User: The target is a C1q domain-containing protein from Cystobacterineae.

Target sequence: MKTSRVVLWSGVVSLLGAGLAWAGEPGSAPGTQKARVLFANYKTVDPTTAREAELLAGARCPESGIVAFSASGTGHVSEGGLSLLSYATTHTQEGGGWGAGGGTFVAPCTGLYFFNVSFVKDAYHYGATANDVFVHVLKNGTSKGRAMSGQGHVDRDTGVYSVTLFLEKGDYVQTFAASDGHLKRHLLEYNFTGHLVKQAAHDM

Starting minibinder: MKATELFQVEPFYVAELIEQGDPKAFVEYLREKVREAGERGLDPEVAEKLFEILEEASKISKEDFDYAGILMALYRVLKEADE

The predicted pose of the binder on its target:
Amino acid sequence: MKTSRVVLWSGVVSLLGAGLAWAGEPGSAPGTQKARVLFANYKTVDPTTAREAELLAGARCPESGIVAFSASGTGHVSEGGLSLLSYATTHTQEGGGWGAGGGTFVAPCTGLYFFNVSFVKDAYHYGATANDVFVHVLKNGTSKGRAMSGQGHVDRDTGVYSVTLFLEKGDYVQTFAASDGHLKRHLLEYNFTGHLVKQAAHDM
Amino acid sequence: MKATELFQVEPFYVAELIEQGDPKAFVEYLREKVREAGERGLDPEVAEKLFEILEEASKISKEDFDYAGILMALYRVLKEADE
Repeated sequence: MKTSRVVLWSGVVSLLGAGLAWAGEPGSAPGTQKARVLFANYKTVDPTTAREAELLAGARCPESGIVAFSASGTGHVSEGGLSLLSYATTHTQEGGGWGAGGGTFVAPCTGLYFFNVSFVKDAYHYGATANDVFVHVLKNGTSKGRAMSGQGHVDRDTGVYSVTLFLEKGDYVQTFAASDGHLKRHLLEYNFTGHLVKQAAHDM
Repeated sequence: MKATELFQVEPFYVAELIEQGDPKAFVEYLREKVREAGERGLDPEVAEKLFEILEEASKISKEDFDYAGILMALYRVLKEADE
């Protein structure tokens, strides 16, 4: 039996949460809106994606100006060496934009944000080339830089990356792991945190 | 054989394409990998769904192109086929 579920954020999520040109602004392209609907629909079997849709639909910029999250995950098997990371443990979630157990931050406010990602690699590789792991910080699916581990044959290794990004309300930030290794555990532990540094305007 | 095992990509090259920010190169690479999966025995109905996703992706402007989202949409189809 097929258990696929269409997440309710089809065109509505793309219109409500993402800052897309659904509010009558010039420059909205049908292909852009359609693509975001396509992505939402194809994420529907993932409970994290469903929760993220709810955040998009209901997210409001808090009057306090406090937006922050901190989360961690452990033990990961990448499909074909690639994965959007999800974080089973949420340490902090304030002001919206983060769902416990998720992997996507959706900006509830337009403004400047700080992000950090870190991981511990627990993989071994013999020979001249170590099994490398990169973890990218993605804004709307596009890389804004990456944490990378050093080459190591037997030791656990750590990668870390921080970036400050200007986000419009509805922009989303994710972490994306790439590894050339086996389907064994490549990340022993990984962490993702972010917070609003300064809101751009109160009328957002 | 599982659809998720028949569809094979080169992970660091995928990451490179995502970093370069070239939607056309990304879509064409993935089309080739779908074709190769078909040669390995991927169900034609599954392959058609993947090609449909990639055709829609090819219409997206560079500014709005979500590389990771497109890739994960392909894997969702493959996982559903394996269930």

Expert: All structures and outcomes here are computed predictions, untested by experiment.

User: Binder F12 rests against target D132, A178, S179 and D180, and binder I70 against target F39. Would the binder bind better or worse after F12→W/I70→V?

Expert: Worse, the predictions say, so the start remains the running best. W12 only grazes target S179 and D180, V70 has no stable partner, and the binder shifts. Tryptophan may be too bulky or valine too short, but the two swaps aren't separated.

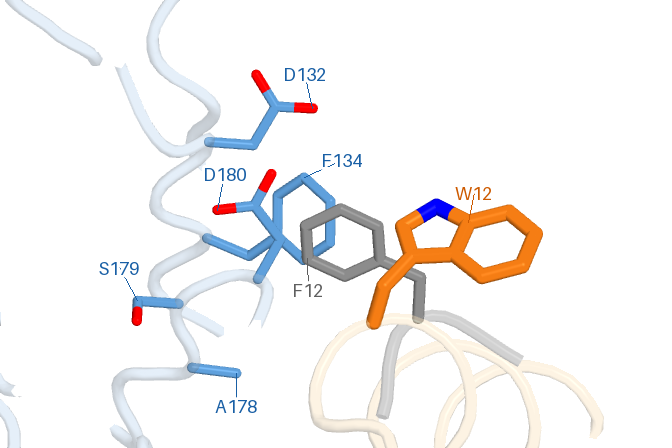
F12→W, with the old side chain gray, the new one orange, and target D132, F134, A178, S179 and D180 blue. Here and below, any dashes link polar atoms that lie close in one sampled model; only those that persist from model to model count as bonds in the text.

User: Binder D64 forms a salt bridge with target R36, while binder E80 has no lasting contact. Can you tell me whether D64→E/E80→D damages the interface?

Expert: No, predicted binding holds, though neither swap is kept. E64 loses the bridge and just brushes target L38, and D80 stays unengaged. The bridge apparently contributes little.

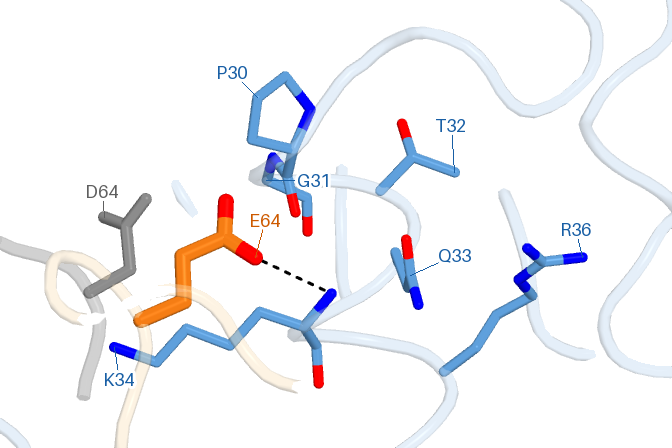
D64→E near target Q33, K34 and R36.

User: Binder A68 sits against target F176, and binder G69 skims target F39. Does A68→H/G69→I strengthen the binder's hold?

Expert: No, predicted binding gets far weaker, and the binder can't be placed reliably. This end of its fourth helix may lack room for larger side chains, though either swap could be responsible.

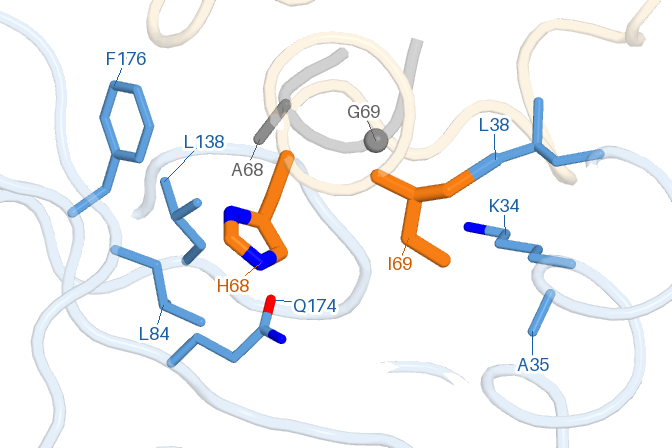
A68→H/G69→I among target L38, L84, L138 and F176.

User: In that helix, binder Y67 shares a backbone hydrogen bond with target G141, and binder A73 leans on target Y42. Is binding better or worse after Y67→F/A73→Q?

Expert: Better, as modelled, and this design becomes the running best. F67 keeps the backbone bond and also lies against target T142. Q73 reaches target K43 and P47 and hydrogen-bonds to the backbone of target V45. The binder shifts, giving up contacts with target R36 and F39. Glutamine's reach or phenylalanine's less polar ring may help, but neither can be credited alone.

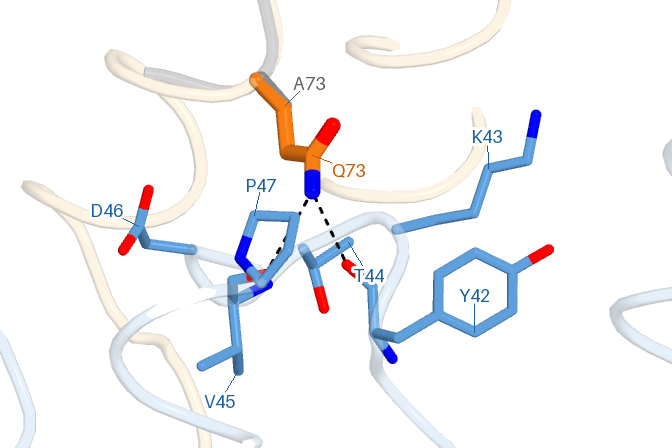
A73→Q near target Y42, K43, V45 and P47, with the old binder laid onto the new pose.

User: A15, in the binder's first helix, touches target H136. Does A15→G tighten the hold?

Expert: Yes, it strengthens predicted binding and joins the running best. G15 hardly meets H136, but binder I18 gains a backbone hydrogen bond with target S143, and binder Y75 and K79 settle against target E79. Glycine usually costs helix stability, yet removing the methyl group may let this helix sit closer.

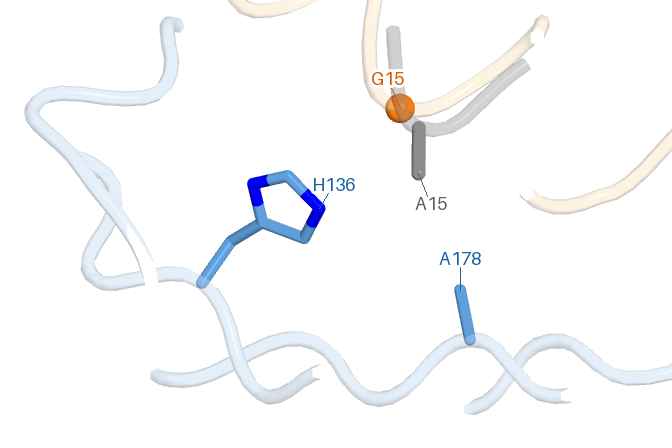
A15→G beside target H136 and A178.

User: Binder E19 touches target S143 and forms a salt bridge with target R146. Binder D66, in a loop, rests on and hydrogen-bonds to target Y172. Does E19→K/D66→T damage the interface?

Expert: Yes, binding is expected to suffer badly, and no dependable complex emerges. Lysine would put a positive charge near R146, and threonine may not reproduce aspartate's bond to Y172. Either could explain the loss.

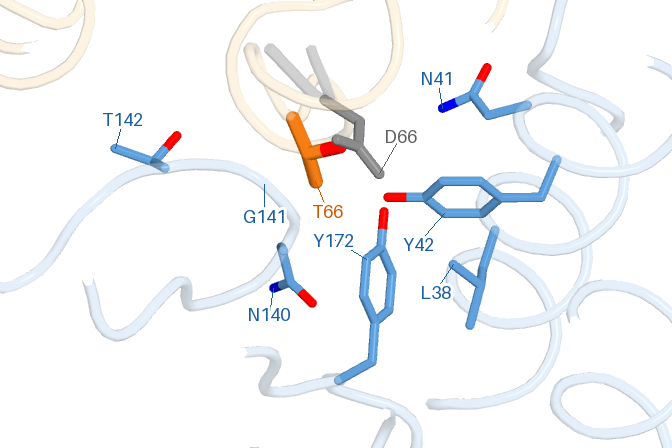
D66→T near target N140, G141 and Y172, with the variant laid onto the earlier design's pose.

User: Would the binder do better or worse with E19→D alone, at that same contact with target S143 and R146?

Expert: Far worse, by prediction. D19 still pairs with R146 and hydrogen-bonds to target H136 and S143. However, the backbone bonds from binder I18 to target S143 and from binder A68 to target G141 disappear, as does binder F67's contact with target T142. The shorter side chain may reach its partners only by pulling the backbone out of line, so preserving charge seems insufficient.

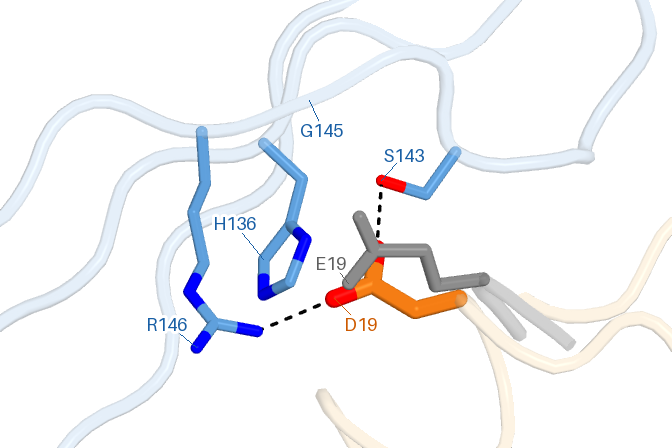
E19→D with target H136, S143, G145 and R146.

User: Binder R76, in the fourth helix, lies against target T44 and V45 and hydrogen-bonds to T44's backbone. Does R76→Q strengthen the hold?

Expert: No, predicted binding stays roughly where it is, and the running best keeps R76. The binder shifts and Q76 makes no persistent contact, suggesting that arginine's interactions here are dispensable.

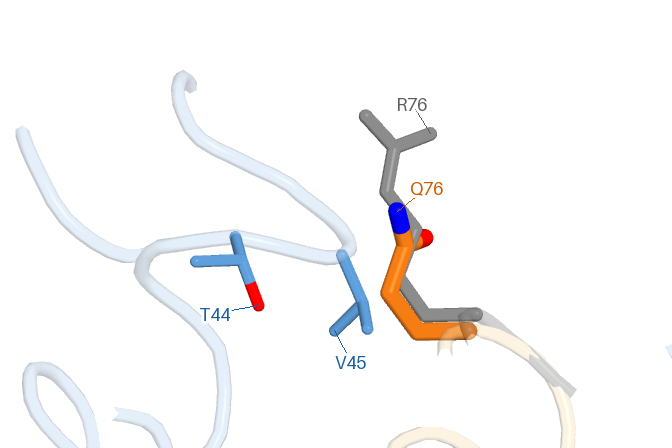
R76→Q beside target T44 and V45.

User: Binder T4, in a loop, grazes target E79, and binder P11, in the first helix, nestles against target G81, L82 and S179. Would T4→K/P11→L harm the interface?

Expert: Yes, predicted binding suffers severely, leaving no trustworthy placement. Leucine may not fit where proline's compact ring does, although T4→K could contribute.

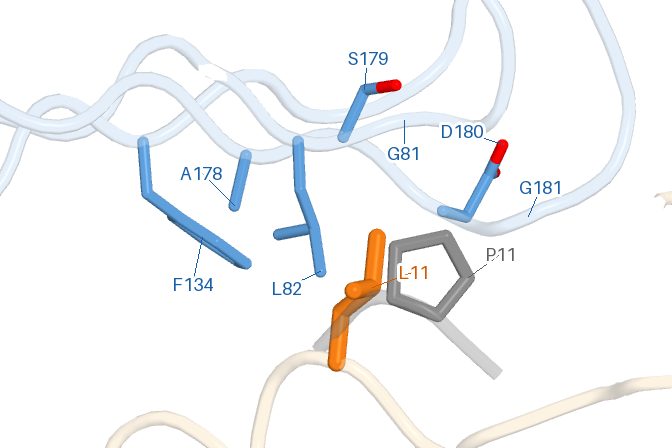
P11→L among target G81, L82, F134 and S179.

User: In the binder's loop, I60 has no stable contact and F65 only brushes target N140 and T142. Is binding better or worse after I60→Q/F65→D?

Expert: Much worse, according to the predictions, with no reliable bound arrangement. Such sparse contacts don't explain it. Replacing two hydrophobic residues with polar ones might disturb the binder's own structure.

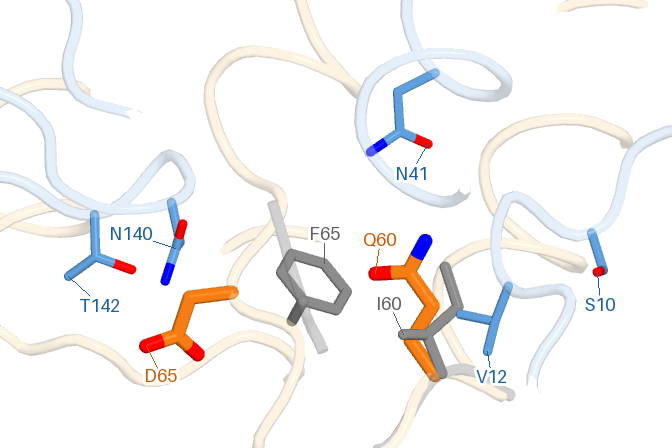
I60→Q/F65→D near target N41, N140 and T142, with the variant laid onto the earlier design's pose.

User: Does F65→A alone, at that light contact with target N140 and T142, strengthen the hold?

Expert: No, modelled binding gets weaker. A65 brushes the same residues, but the binder shifts, its F67 no longer rests on target G141, and its R76 leaves target V45. The aromatic ring may help shape the loop that positions the fourth helix.

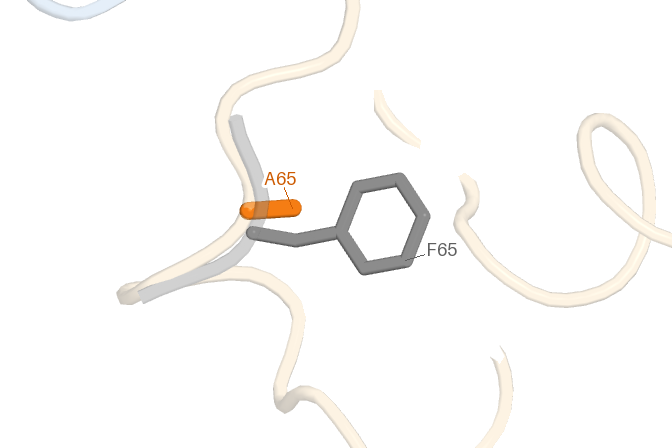
F65→A, with the old binder laid onto the new pose and no target residue close enough to draw.

User: Can you tell me whether D66→V, where the binder hydrogen-bonds to target Y172, damages the interface?

Expert: Yes, computed binding drops sharply, and the binder finds no convincing position. Valine's side chain cannot hydrogen-bond, and its branching may also strain the loop. Here, replacing D66 is enough by itself to cause the loss.

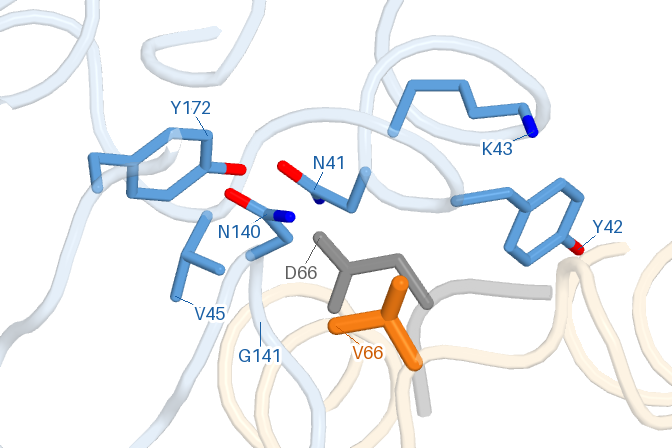
D66→V among target Y42, N140, G141 and Y172.

User: With binder P11 against target G81, L82 and S179, would binding be better or worse after P11→K?

Expert: Worse, as predicted. K11 lies against target D132, A178, S179 and D180, while binder F12 loses the last three of those. New contacts from binder D66 to target Y42 and binder Y75 to target L82 don't make up the difference. Lysine appears to crowd its neighbor out of a useful site.

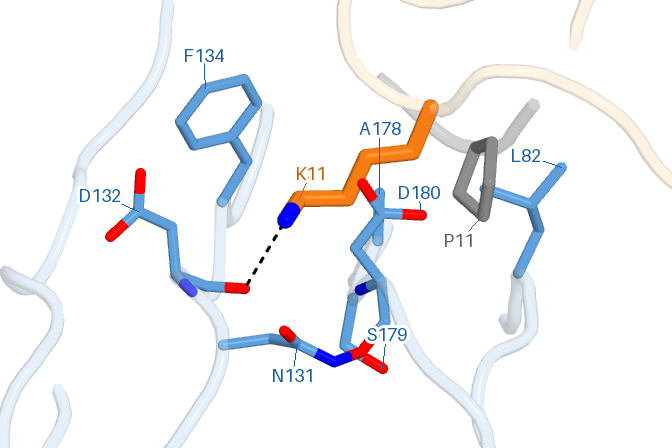
P11→K with target L82, D132, A178, S179 and D180.

User: Binder V9, in the loop before the first helix, skims target G80 and L82. Does V9→N improve the grip?

Expert: No, the predicted grip weakens. N9 has no lasting contact and the binder moves. Its P11 leaves target G81 and L82 and its F12 leaves target D132, although its Q8 gains a hydrogen bond to target H182. Valine may help seat the start of the helix.

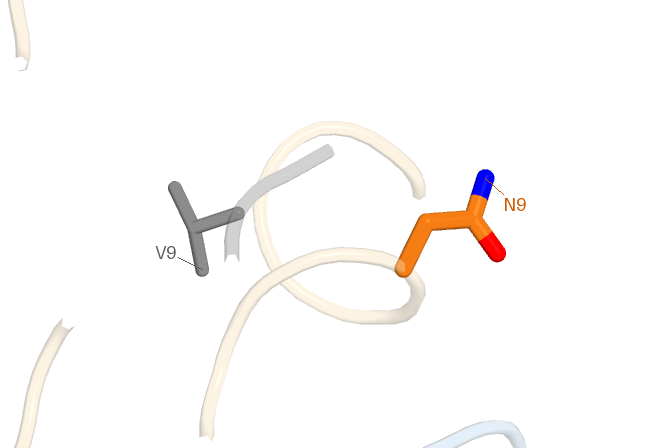
V9→N, with the old binder laid onto the new pose and no target residue near enough to draw.

User: Binder I18 contacts target T142, S143 and F176, with a backbone bond to S143, and binder Q73 touches target V45. Does I18→A/Q73→R hurt the interface?

Expert: Yes, binding is expected to suffer. A18 retains only the backbone bond, and R73 hydrogen-bonds to the backbone of target K43. The binder shifts, and its P11 again leaves target G81 and L82. Losing isoleucine's hydrophobic bulk is a plausible cause, but arginine may share the blame.

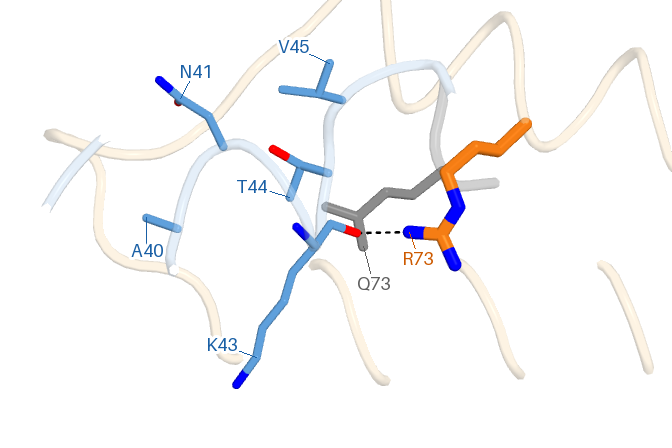
Q73→R near target N41, K43, T44 and V45.

User: Binder P11 meets target G81, L82 and S179, and binder D66 bonds to target Y172. Would the binder bind better or worse after P11→N/D66→Y?

Expert: Far worse, the predictions indicate, with no credible placement. That matches the other designs lacking D66, perhaps because a bulky ring can't stand in for a small carboxylate. Asparagine's share is unknown.

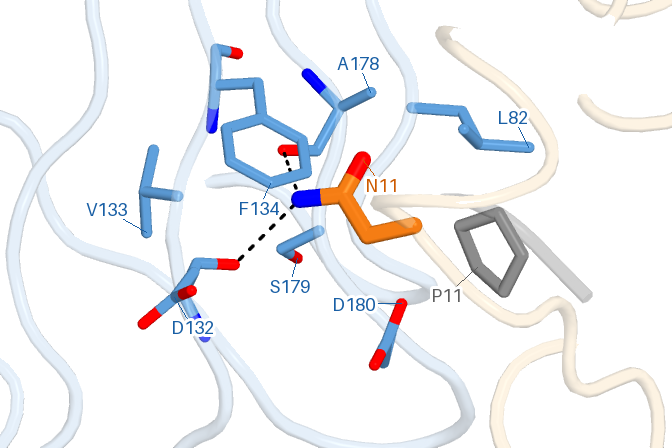
P11→N among target L82, D132, F134 and S179.

User: Does R76→H, where the binder meets target T44 and V45 and bonds to T44's backbone, strengthen the hold?

Expert: No, predicted binding stays about level, and the running best is unchanged. H76 touches both residues without the hydrogen bond. As with glutamine, losing that bond seems to cost little.

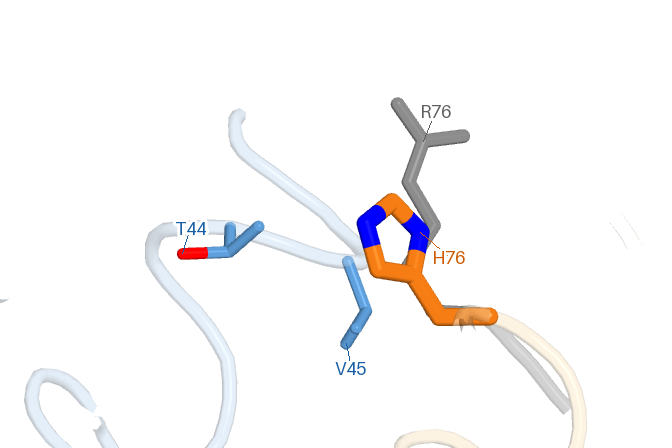
R76→H beside target T44 and V45.

User: Which design is best overall?

Expert: The one carrying A15→G/Y67→F/A73→Q. It is predicted to bind far better than the start, with a confidently modelled interface.

Its sequence: MKATELFQVEPFYVGELIEQGDPKAFVEYLREKVREAGERGLDPEVAEKLFEILEEASKISKEDFDFAGILMQLYRVLKEADE

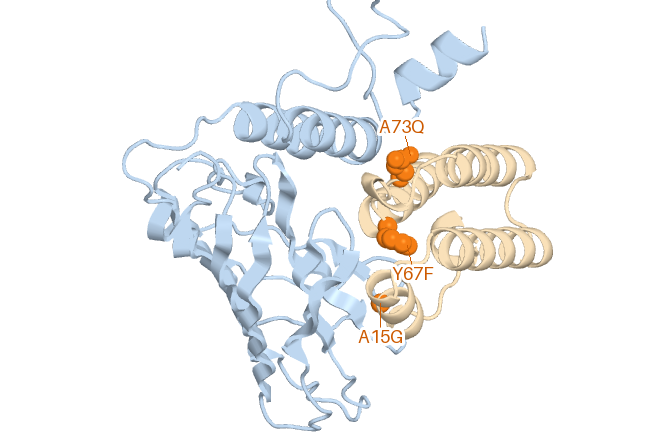
The whole final complex, with the target pale blue, the binder pale orange and the side chains that differ from the start as orange spheres.

User: What does this target want from a binder?

Expert: Along the binder's first helix, the predictions favor a close fit: compact P11 against target G81, L82 and S179, tiny G15 by target H136, and E19, with glutamate's full length, reaching target R146. They also favor aromatic F12 by target F134 and A178 and hydrophobic I18 on target F176, though that evidence comes from paired swaps.

Around the binder's fourth helix, they favor D66 bonded to target Y172, backbone bonds from positions 67 and 68 to target G141, and F67 together with Q73. Binder M72 on target Y42, V45, L84 and F176, and binder K79's salt bridge to target E79, are modelled but never varied. Binder position 76 tolerates glutamine or histidine.

In the binder, the predictions argue against shortening E19, replacing P11 or D66, and enlarging A68 and G69 together. They also favor keeping the hydrophobic loop residues V9 and F65, which seem to matter despite scarcely touching the target.